# Tuning a minibinder against a bacterial GrpB protein

A glycine sits in a surface loop of our target, a bacterial GrpB family protein. With no side chain in the way, its backbone lies open to a binding partner, here a helical minibinder of 81 residues.

Target sequence: MHIHHIGSTSIPGMSAKPVIDILIEVNDLGSAARFEKGMKMLGYESKGENGIPGRRFFQKGGRKRTHHVHLYESGHPDIRRHLAFRDYLISHPERAEEYAALKMKLAEMFPLDMAGYVDGKNGWIKETERLAEQWEKAGEDR

Starting binder: MTRRFIRLYERFEYYFYEEGRDSPEARRLLREILRLAREMGLSREFIRDLENAPFASDDPEFIEDFFDDFDSFIDSVFDPY

Structure prediction before any mutation:
Amino acid sequence: MHIHHIGSTSIPGMSAKPVIDILIEVNDLGSAARFEKGMKMLGYESKGENGIPGRRFFQKGGRKRTHHVHLYESGHPDIRRHLAFRDYLISHPERAEEYAALKMKLAEMFPLDMAGYVDGKNGWIKETERLAEQWEKAGEDR
Amino acid sequence: MTRRFIRLYERFEYYFYEEGRDSPEARRLLREILRLAREMGLSREFIRDLENAPFASDDPEFIEDFFDDFDSFIDSVFDPY
Repeated sequence: MHIHHIGSTSIPGMSAKPVIDILIEVNDLGSAARFEKGMKMLGYESKGENGIPGRRFFQKGGRKRTHHVHLYESGHPDIRRHLAFRDYLISHPERAEEYAALKMKLAEMFPLDMAGYVDGKNGWIKETERLAEQWEKAGEDR
Repeated sequence: MTRRFIRLYERFEYYFYEEGRDSPEARRLLREILRLAREMGLSREFIRDLENAPFASDDPEFIEDFFDDFDSFIDSVFDPY
């Protein structure tokens, strides 16, 4: 079992919503029921896949959410996607500053328009995901 | 697809609160959301829950919790970073 802090709160200096995202990687989701029982005892609410096939999603804090837990079985593509994105921005502070500036600009442009805000980030995020994946692959070959 | 999905959701929420669970417009918007969710490859579990959950109770707190959960879904799927 591997546990990772992910998302914008895992990147130094990055502006982020006050919700901590945790990614947990397990060898086999067959033990998910035992994991869900442990999470309930820690105060998490189980939300099933919450839209992403092969994910088990948990949240804590009720309507004032404080933590998200993303549980995946090894080999799920979201694991590498999240970790590569985080690690790339940690290693490339000028790129991370571009993201912070983009988020600030979009928040000013779309203060009451969630769709506009989220959509405005997509191109930059997809490019960064591509760059992060290439960067991680190059690091593996060394 | 992200902009379209989120705007359909916002309109669905608006008509659901304004006209109630029998709103023809809210039901039409839900059908469009479900079609788009299938096209995007969202989980079958989520799609089944979405088809039934907003209509499971008239309790205002249940309805508010449903839309709060939908907001969490939007964040975790469309704004993960």

Nothing was tested at the bench: all structures and effects on binding are a model's predictions. In each round, a script mutated the best binder so far, which we call the working design.

## Round 1: L42E

Binder L42, in a loop, only grazed the target's G51 and P53. With L42E in place, the binder was predicted to fall far short of the working design.

The glutamate hardly touched G51, and its neighbor S43 lost both its contact with target E49 and its backbone hydrogen bond to G51. A charge in place of leucine probably unsettled the binder's loop.

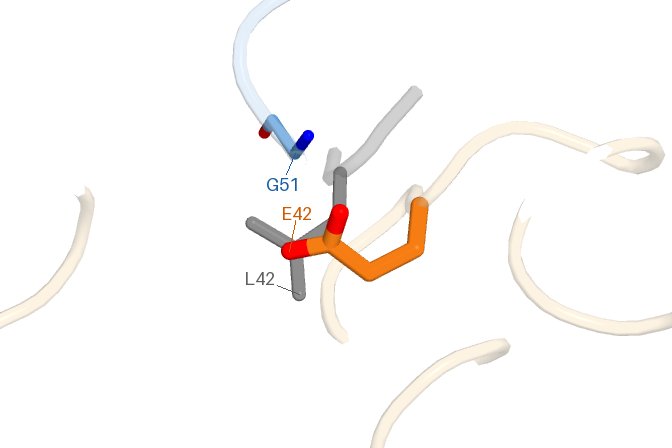
L42E beside target G51, with the old side chain in gray, the new one in orange and the target in blue. Each close-up shows one of several predicted models, with close polar atoms joined by dashes; the text follows the consensus of the predictions, so the two can differ.

## Round 2: Y81L

The binder's terminal Y81 nestled among target H82, F85, Y99 and I125, hydrogen bonding to target R81 and E129. In the prediction, Y81L seemed to diminish affinity.

Leucine still touched H82, F85 and I125 but gave up those hydrogen bonds. Either the missing hydroxyl or the missing ring could have been responsible.

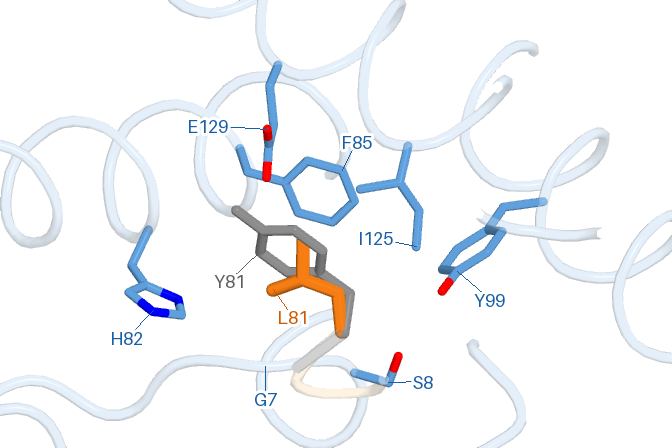
Y81L among target S8, H82, F85, Y99, I125 and E129.

## Round 3: Y81F

Y81F removed only the hydroxyl that bonded to target R81 and E129. For predicted binding, it was neither a gain nor a loss, and tyrosine stayed.

Phenylalanine lay against target R81, H82, F85, I125 and E129. Set beside leucine, this suggests that filling the pocket with a broad ring mattered more than the hydroxyl's bonds.

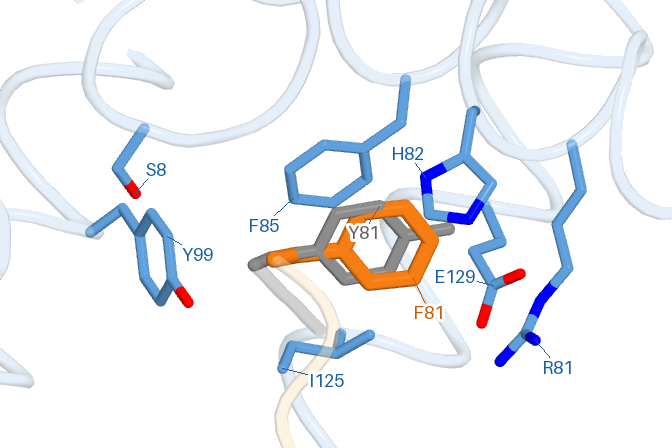
Y81F among target R81, H82, F85, Y99, I125 and E129.

## Round 4: D69M

D69, on the binder's fourth helix, formed a salt bridge with target K47. With D69M, the modelled complex seemed just as tightly bound, and the mutation was not kept.

The bridge vanished, while the backbones of binder M69 and F73 gained hydrogen bonds to target N50. These may have compensated, or the bridge may have been worth little.

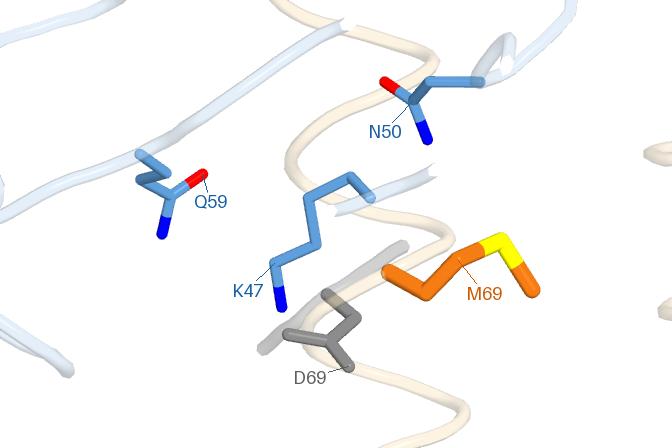
D69M near target K47, N50 and Q59.

## Round 5: F73M

Binder F73, on the same helix, rested against N50 and G51 in the target's glycine loop. With F73M in place, the binder was predicted to outperform the working design, and the mutation was carried forward.

Methionine touched the same residues, while binder S72 gained a hydrogen bond to N50 and binder V77 reached G51. A flexible side chain may have let the helix settle against the loop, outweighing lost salt bridges to target R56 and R63.

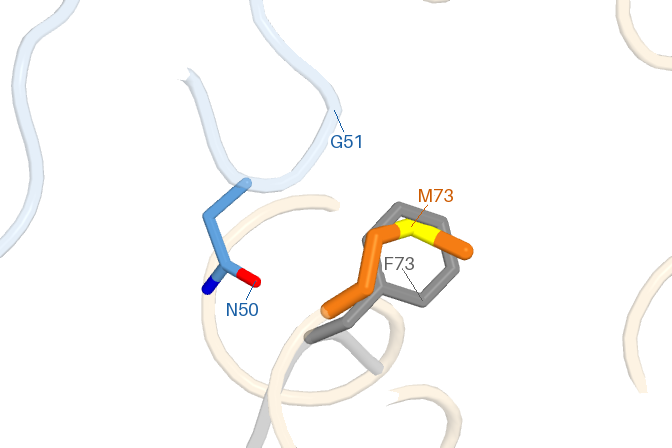
F73M against target N50 and G51.

## Round 6: E45V

The binder's E45, on its third helix, touched target G48 and E49 and hydrogen bonded to E49's backbone, despite their matching charges. E45V appeared to lower the computed affinity.

Valine merely brushed E49. Losing the hydrogen bond and close fit apparently cost more than relieving the repulsion gained.

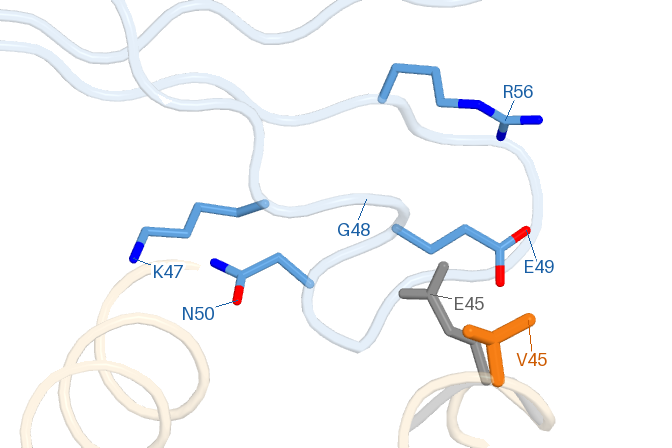
Binder E45V near target G48, E49 and R56.

## Round 7: Y17R and D71E

Neither Y17, on the binder's first helix, nor D71, on its fourth, had a lasting contact with the target. In terms of predicted binding, Y17R with D71E was an improvement, and both joined the working design.

The new residues made no lasting contact either, although binder D68 now leaned on target R63. The contacts do not explain the gain, and neither mutation can be credited alone.

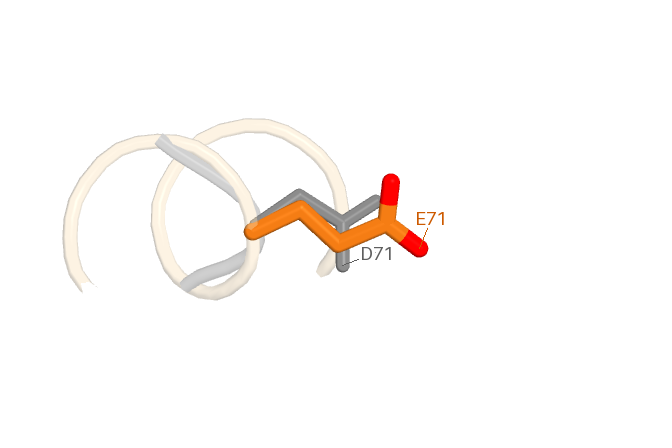
D71E, with no target residue close enough to draw.

## Round 8: D65Y and Y81R

Binder D65, on the fourth helix, paired with target R63, while Y81 filled its pocket. With D65Y and Y81R, the modelled complex seemed far more loosely bound.

Y65 lost touch with the target. The new arginine formed a salt bridge with target E129 but sat close to the target's own R81. Repulsion, the missing ring and the lost bridge to R63 could all have contributed.

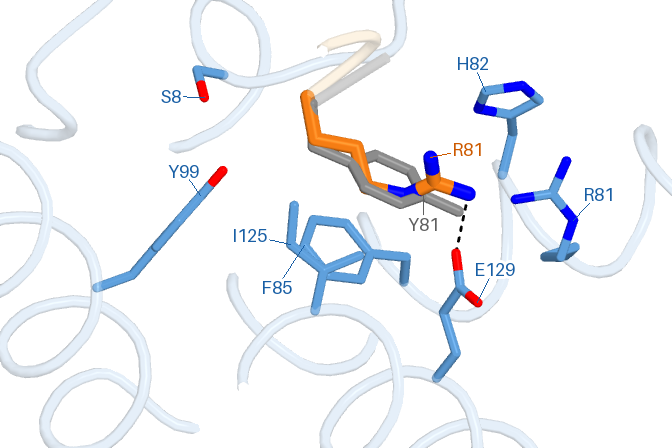
Binder Y81R among target R81, F85, Y99, I125 and E129.

## Round 9: R3T and S43V

R3, on the binder's first helix, formed a salt bridge with target D119. Binder S43 lay against target E49, G51 and P53, bonding backbone to backbone with G51. With R3T and S43V in place, the binder was predicted to underperform the working design by a wide margin.

Threonine traded the salt bridge for a hydrogen bond. Valine kept serine's neighbors but lost the G51 bond, perhaps because its branched side chain crowded the loop. Either mutation could have hurt.

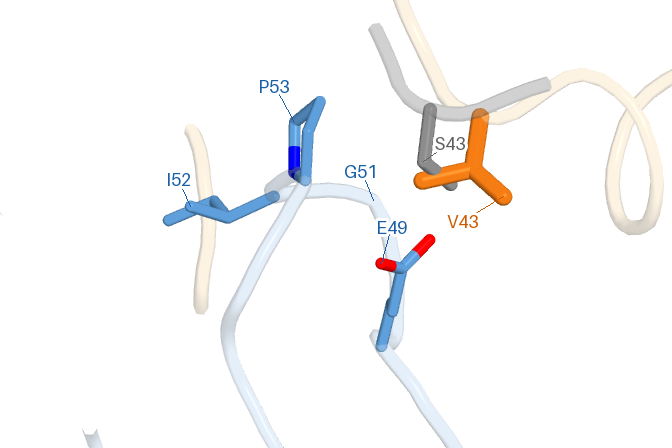
S43V against target E49, G51, I52 and P53.

## Round 10: S72A and M73N

On the binder's fourth helix, S72 hydrogen bonded to target N50 and Q59, and M73 covered N50 and G51. Together, S72A and M73N seemed to cut predicted affinity sharply.

Alanine scarcely reached the target, and asparagine exchanged methionine's packing for a hydrogen bond to N50's backbone. That was probably poor compensation, though the blame cannot be divided.

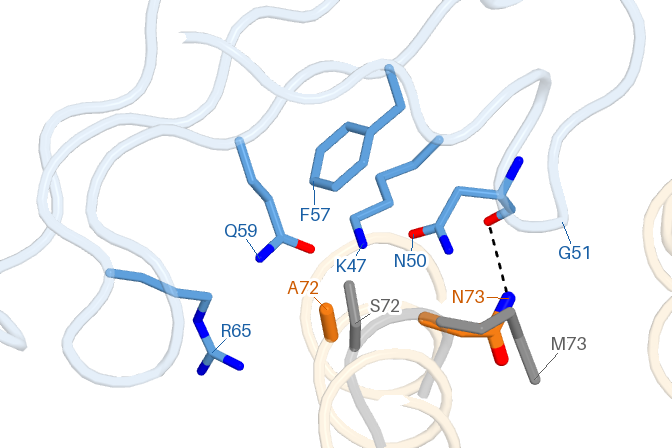
S72A and M73N near target N50, G51, Q59 and R65.

## Round 11: I63V

I63, also on the binder's fourth helix, had no sustained target contact. For computed binding, I63V was neither a step forward nor a step back, so isoleucine remained.

Valine stayed off the interface too. Binder D75 lost its salt bridge to target K17, suggesting that this pairing was dispensable.

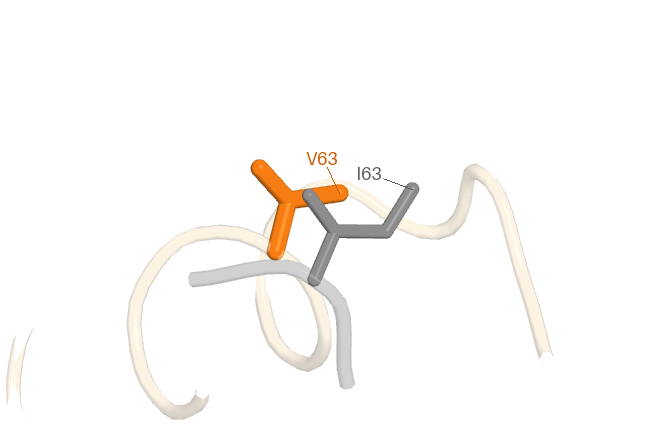
I63V, with no target residue within drawing range.

## Round 12: E18R

E18R reversed a charge on the binder's first helix, at a position with no consistent target contact. The predicted complex seemed just as tightly bound, and the working design was unchanged.

Arginine found no partner either, and no other contacts shifted, which probably explains the indifference.

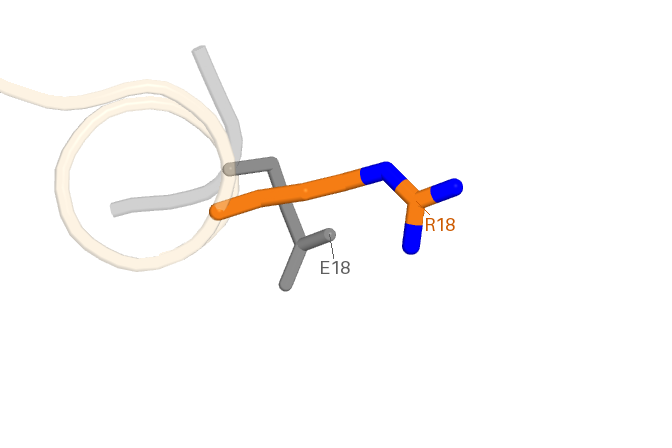
E18R, with no target residue near enough to show.

## Round 13: D79Q

D79, in the binder's tail, formed salt bridges with target K17 and K121 and touched V118. With D79Q in place, the binder was predicted to match the working design, which kept its aspartate.

Glutamine still touched V118 and hydrogen bonded to K121. A neutral polar group was apparently enough.

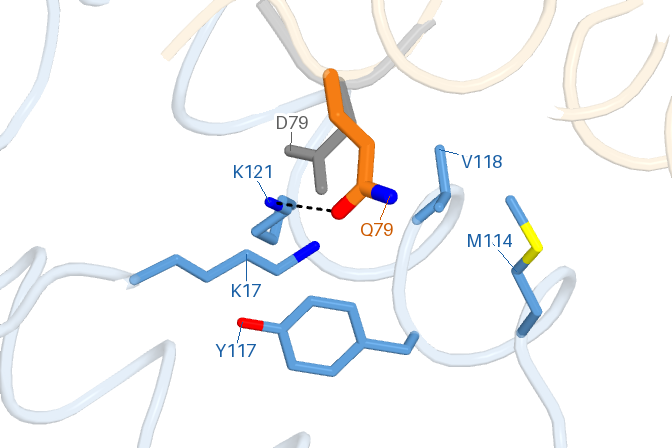
D79Q near target K17, V118 and K121.

## Round 14: M73F and Y81R

M73F restored the binder's original ring beside target N50 and G51, while Y81R replaced the tyrosine in the pocket. The pair seemed to weaken modelled affinity greatly.

F73 touched the same loop residues, but binder S72 lost its bond to N50. Arginine again paired with target E129 while facing target R81. Undoing round 5 likely compounded a poor match in the pocket.

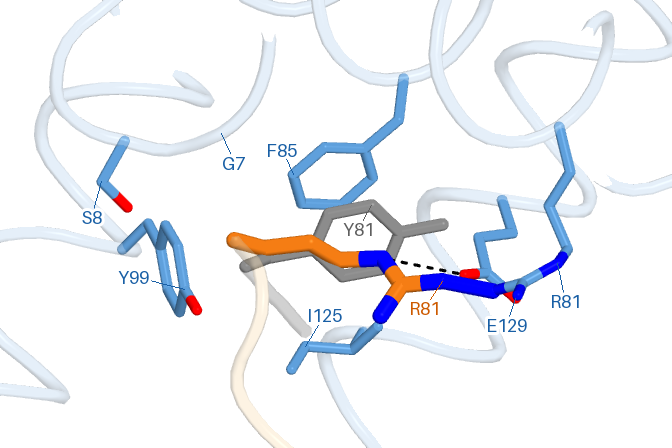
Binder Y81R among target S8, R81, F85, I125 and E129.

## Round 15: R7L

R7, on the binder's first helix, made a salt bridge with target D113 and rested on A115. In terms of expected binding, R7L came out level with the working design and was not adopted.

Leucine kept only the A115 contact. The bridge probably added little, as is common where water competes for surface charges.

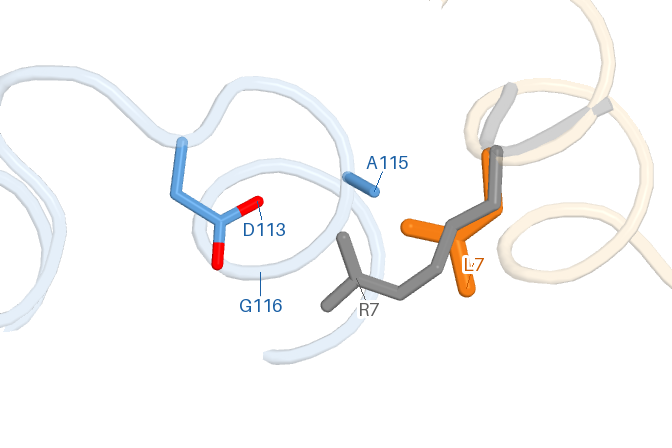
R7L beside target D113, A115 and G116.

## Round 16: E45D and Y81F

Binder E45 touched target G48 and bonded to E49's backbone, while Y81's hydroxyl engaged target R81 and E129. With E45D and Y81F, the computed complex seemed no tighter or looser, and neither was retained.

Aspartate preserved the bond to E49 that valine had lost, and phenylalanine kept a ring in the pocket. Each plausibly conserved the feature that mattered.

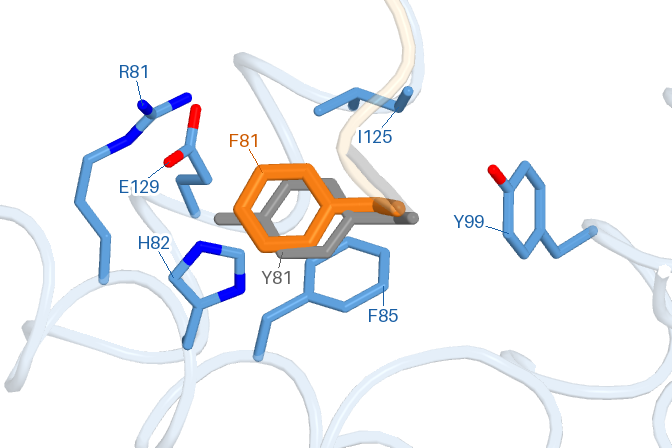
Y81F surrounded by target R81, H82, F85, Y99, I125 and E129.

## Round 17: S43T

S43T added a methyl group to the binder's loop serine, whose backbone bonded to target G51. With it in place, the binder was predicted to trail far behind the working design.

Threonine touched target E49, G51, I52 and P53, yet the backbone bond disappeared. Binder S72 also lost its bond to N50, and M73 its contact with G51. Like valine, threonine branches next to the backbone, and that bulk probably pushed the loops apart.

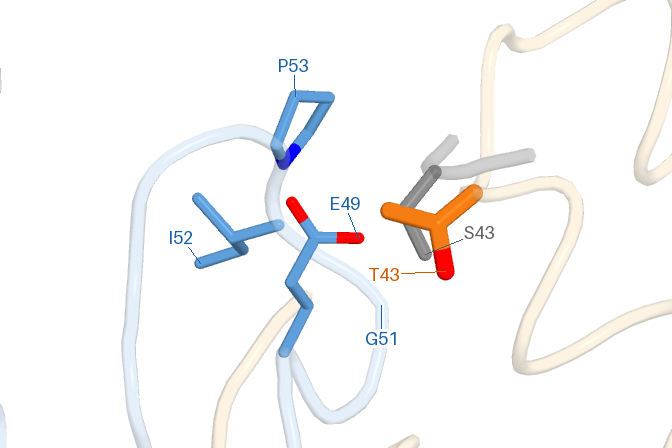
S43T against target E49, G51, I52 and P53.

## Round 18: P54A

P54, in the binder's third helix, had no stable contact with the target. P54A seemed to enhance predicted affinity and entered the working design.

Alanine made no stable contact itself, but binder S43 gained a hydrogen bond to target E49 and touched I52, while binder E45 recovered its salt bridge to target R56. Proline constrains a helix, so replacing it may have let this region sit better.

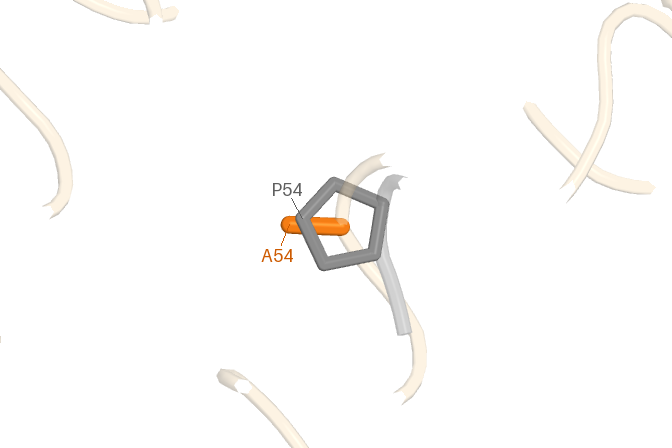
P54A, with no target residue close enough to appear.

## What this target wants

The best design combined Y17R, P54A, D71E and F73M, and was predicted to bind far better than the starting binder.

Final sequence: MTRRFIRLYERFEYYFREEGRDSPEARRLLREILRLAREMGLSREFIRDLENAAFASDDPEFIEDFFDDFESMIDSVFDPY

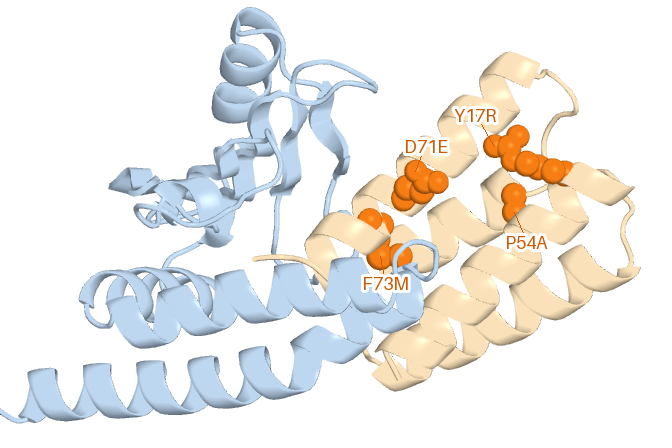
The final complex, with the target in pale blue, the binder in pale orange and the mutated side chains as orange spheres.

The predictions favor a close fit around the target's E49 to P53 loop. On the binder, that means a small serine at 43, bonded through its backbone to target G51, with leucine rather than glutamate at 42. Position 45 suits glutamate or aspartate, which can hydrogen bond to the loop's backbone. Flexible methionine is preferred to phenylalanine at 73, probably alongside a hydrogen-bonding serine at 72.

The other predicted anchor is an aromatic ring at binder position 81, where tyrosine or phenylalanine fits against target H82, F85 and I125. Salt bridges from binder positions 7, 69 and 79 appear individually replaceable, while changes away from the interface, such as alanine for a helical proline, can help.

The predictions argue against branched side chains at binder position 43, valine at 45 and leucine at 81. Arginine at 81 and asparagine at 73 also look best avoided, although each was tried only alongside another mutation.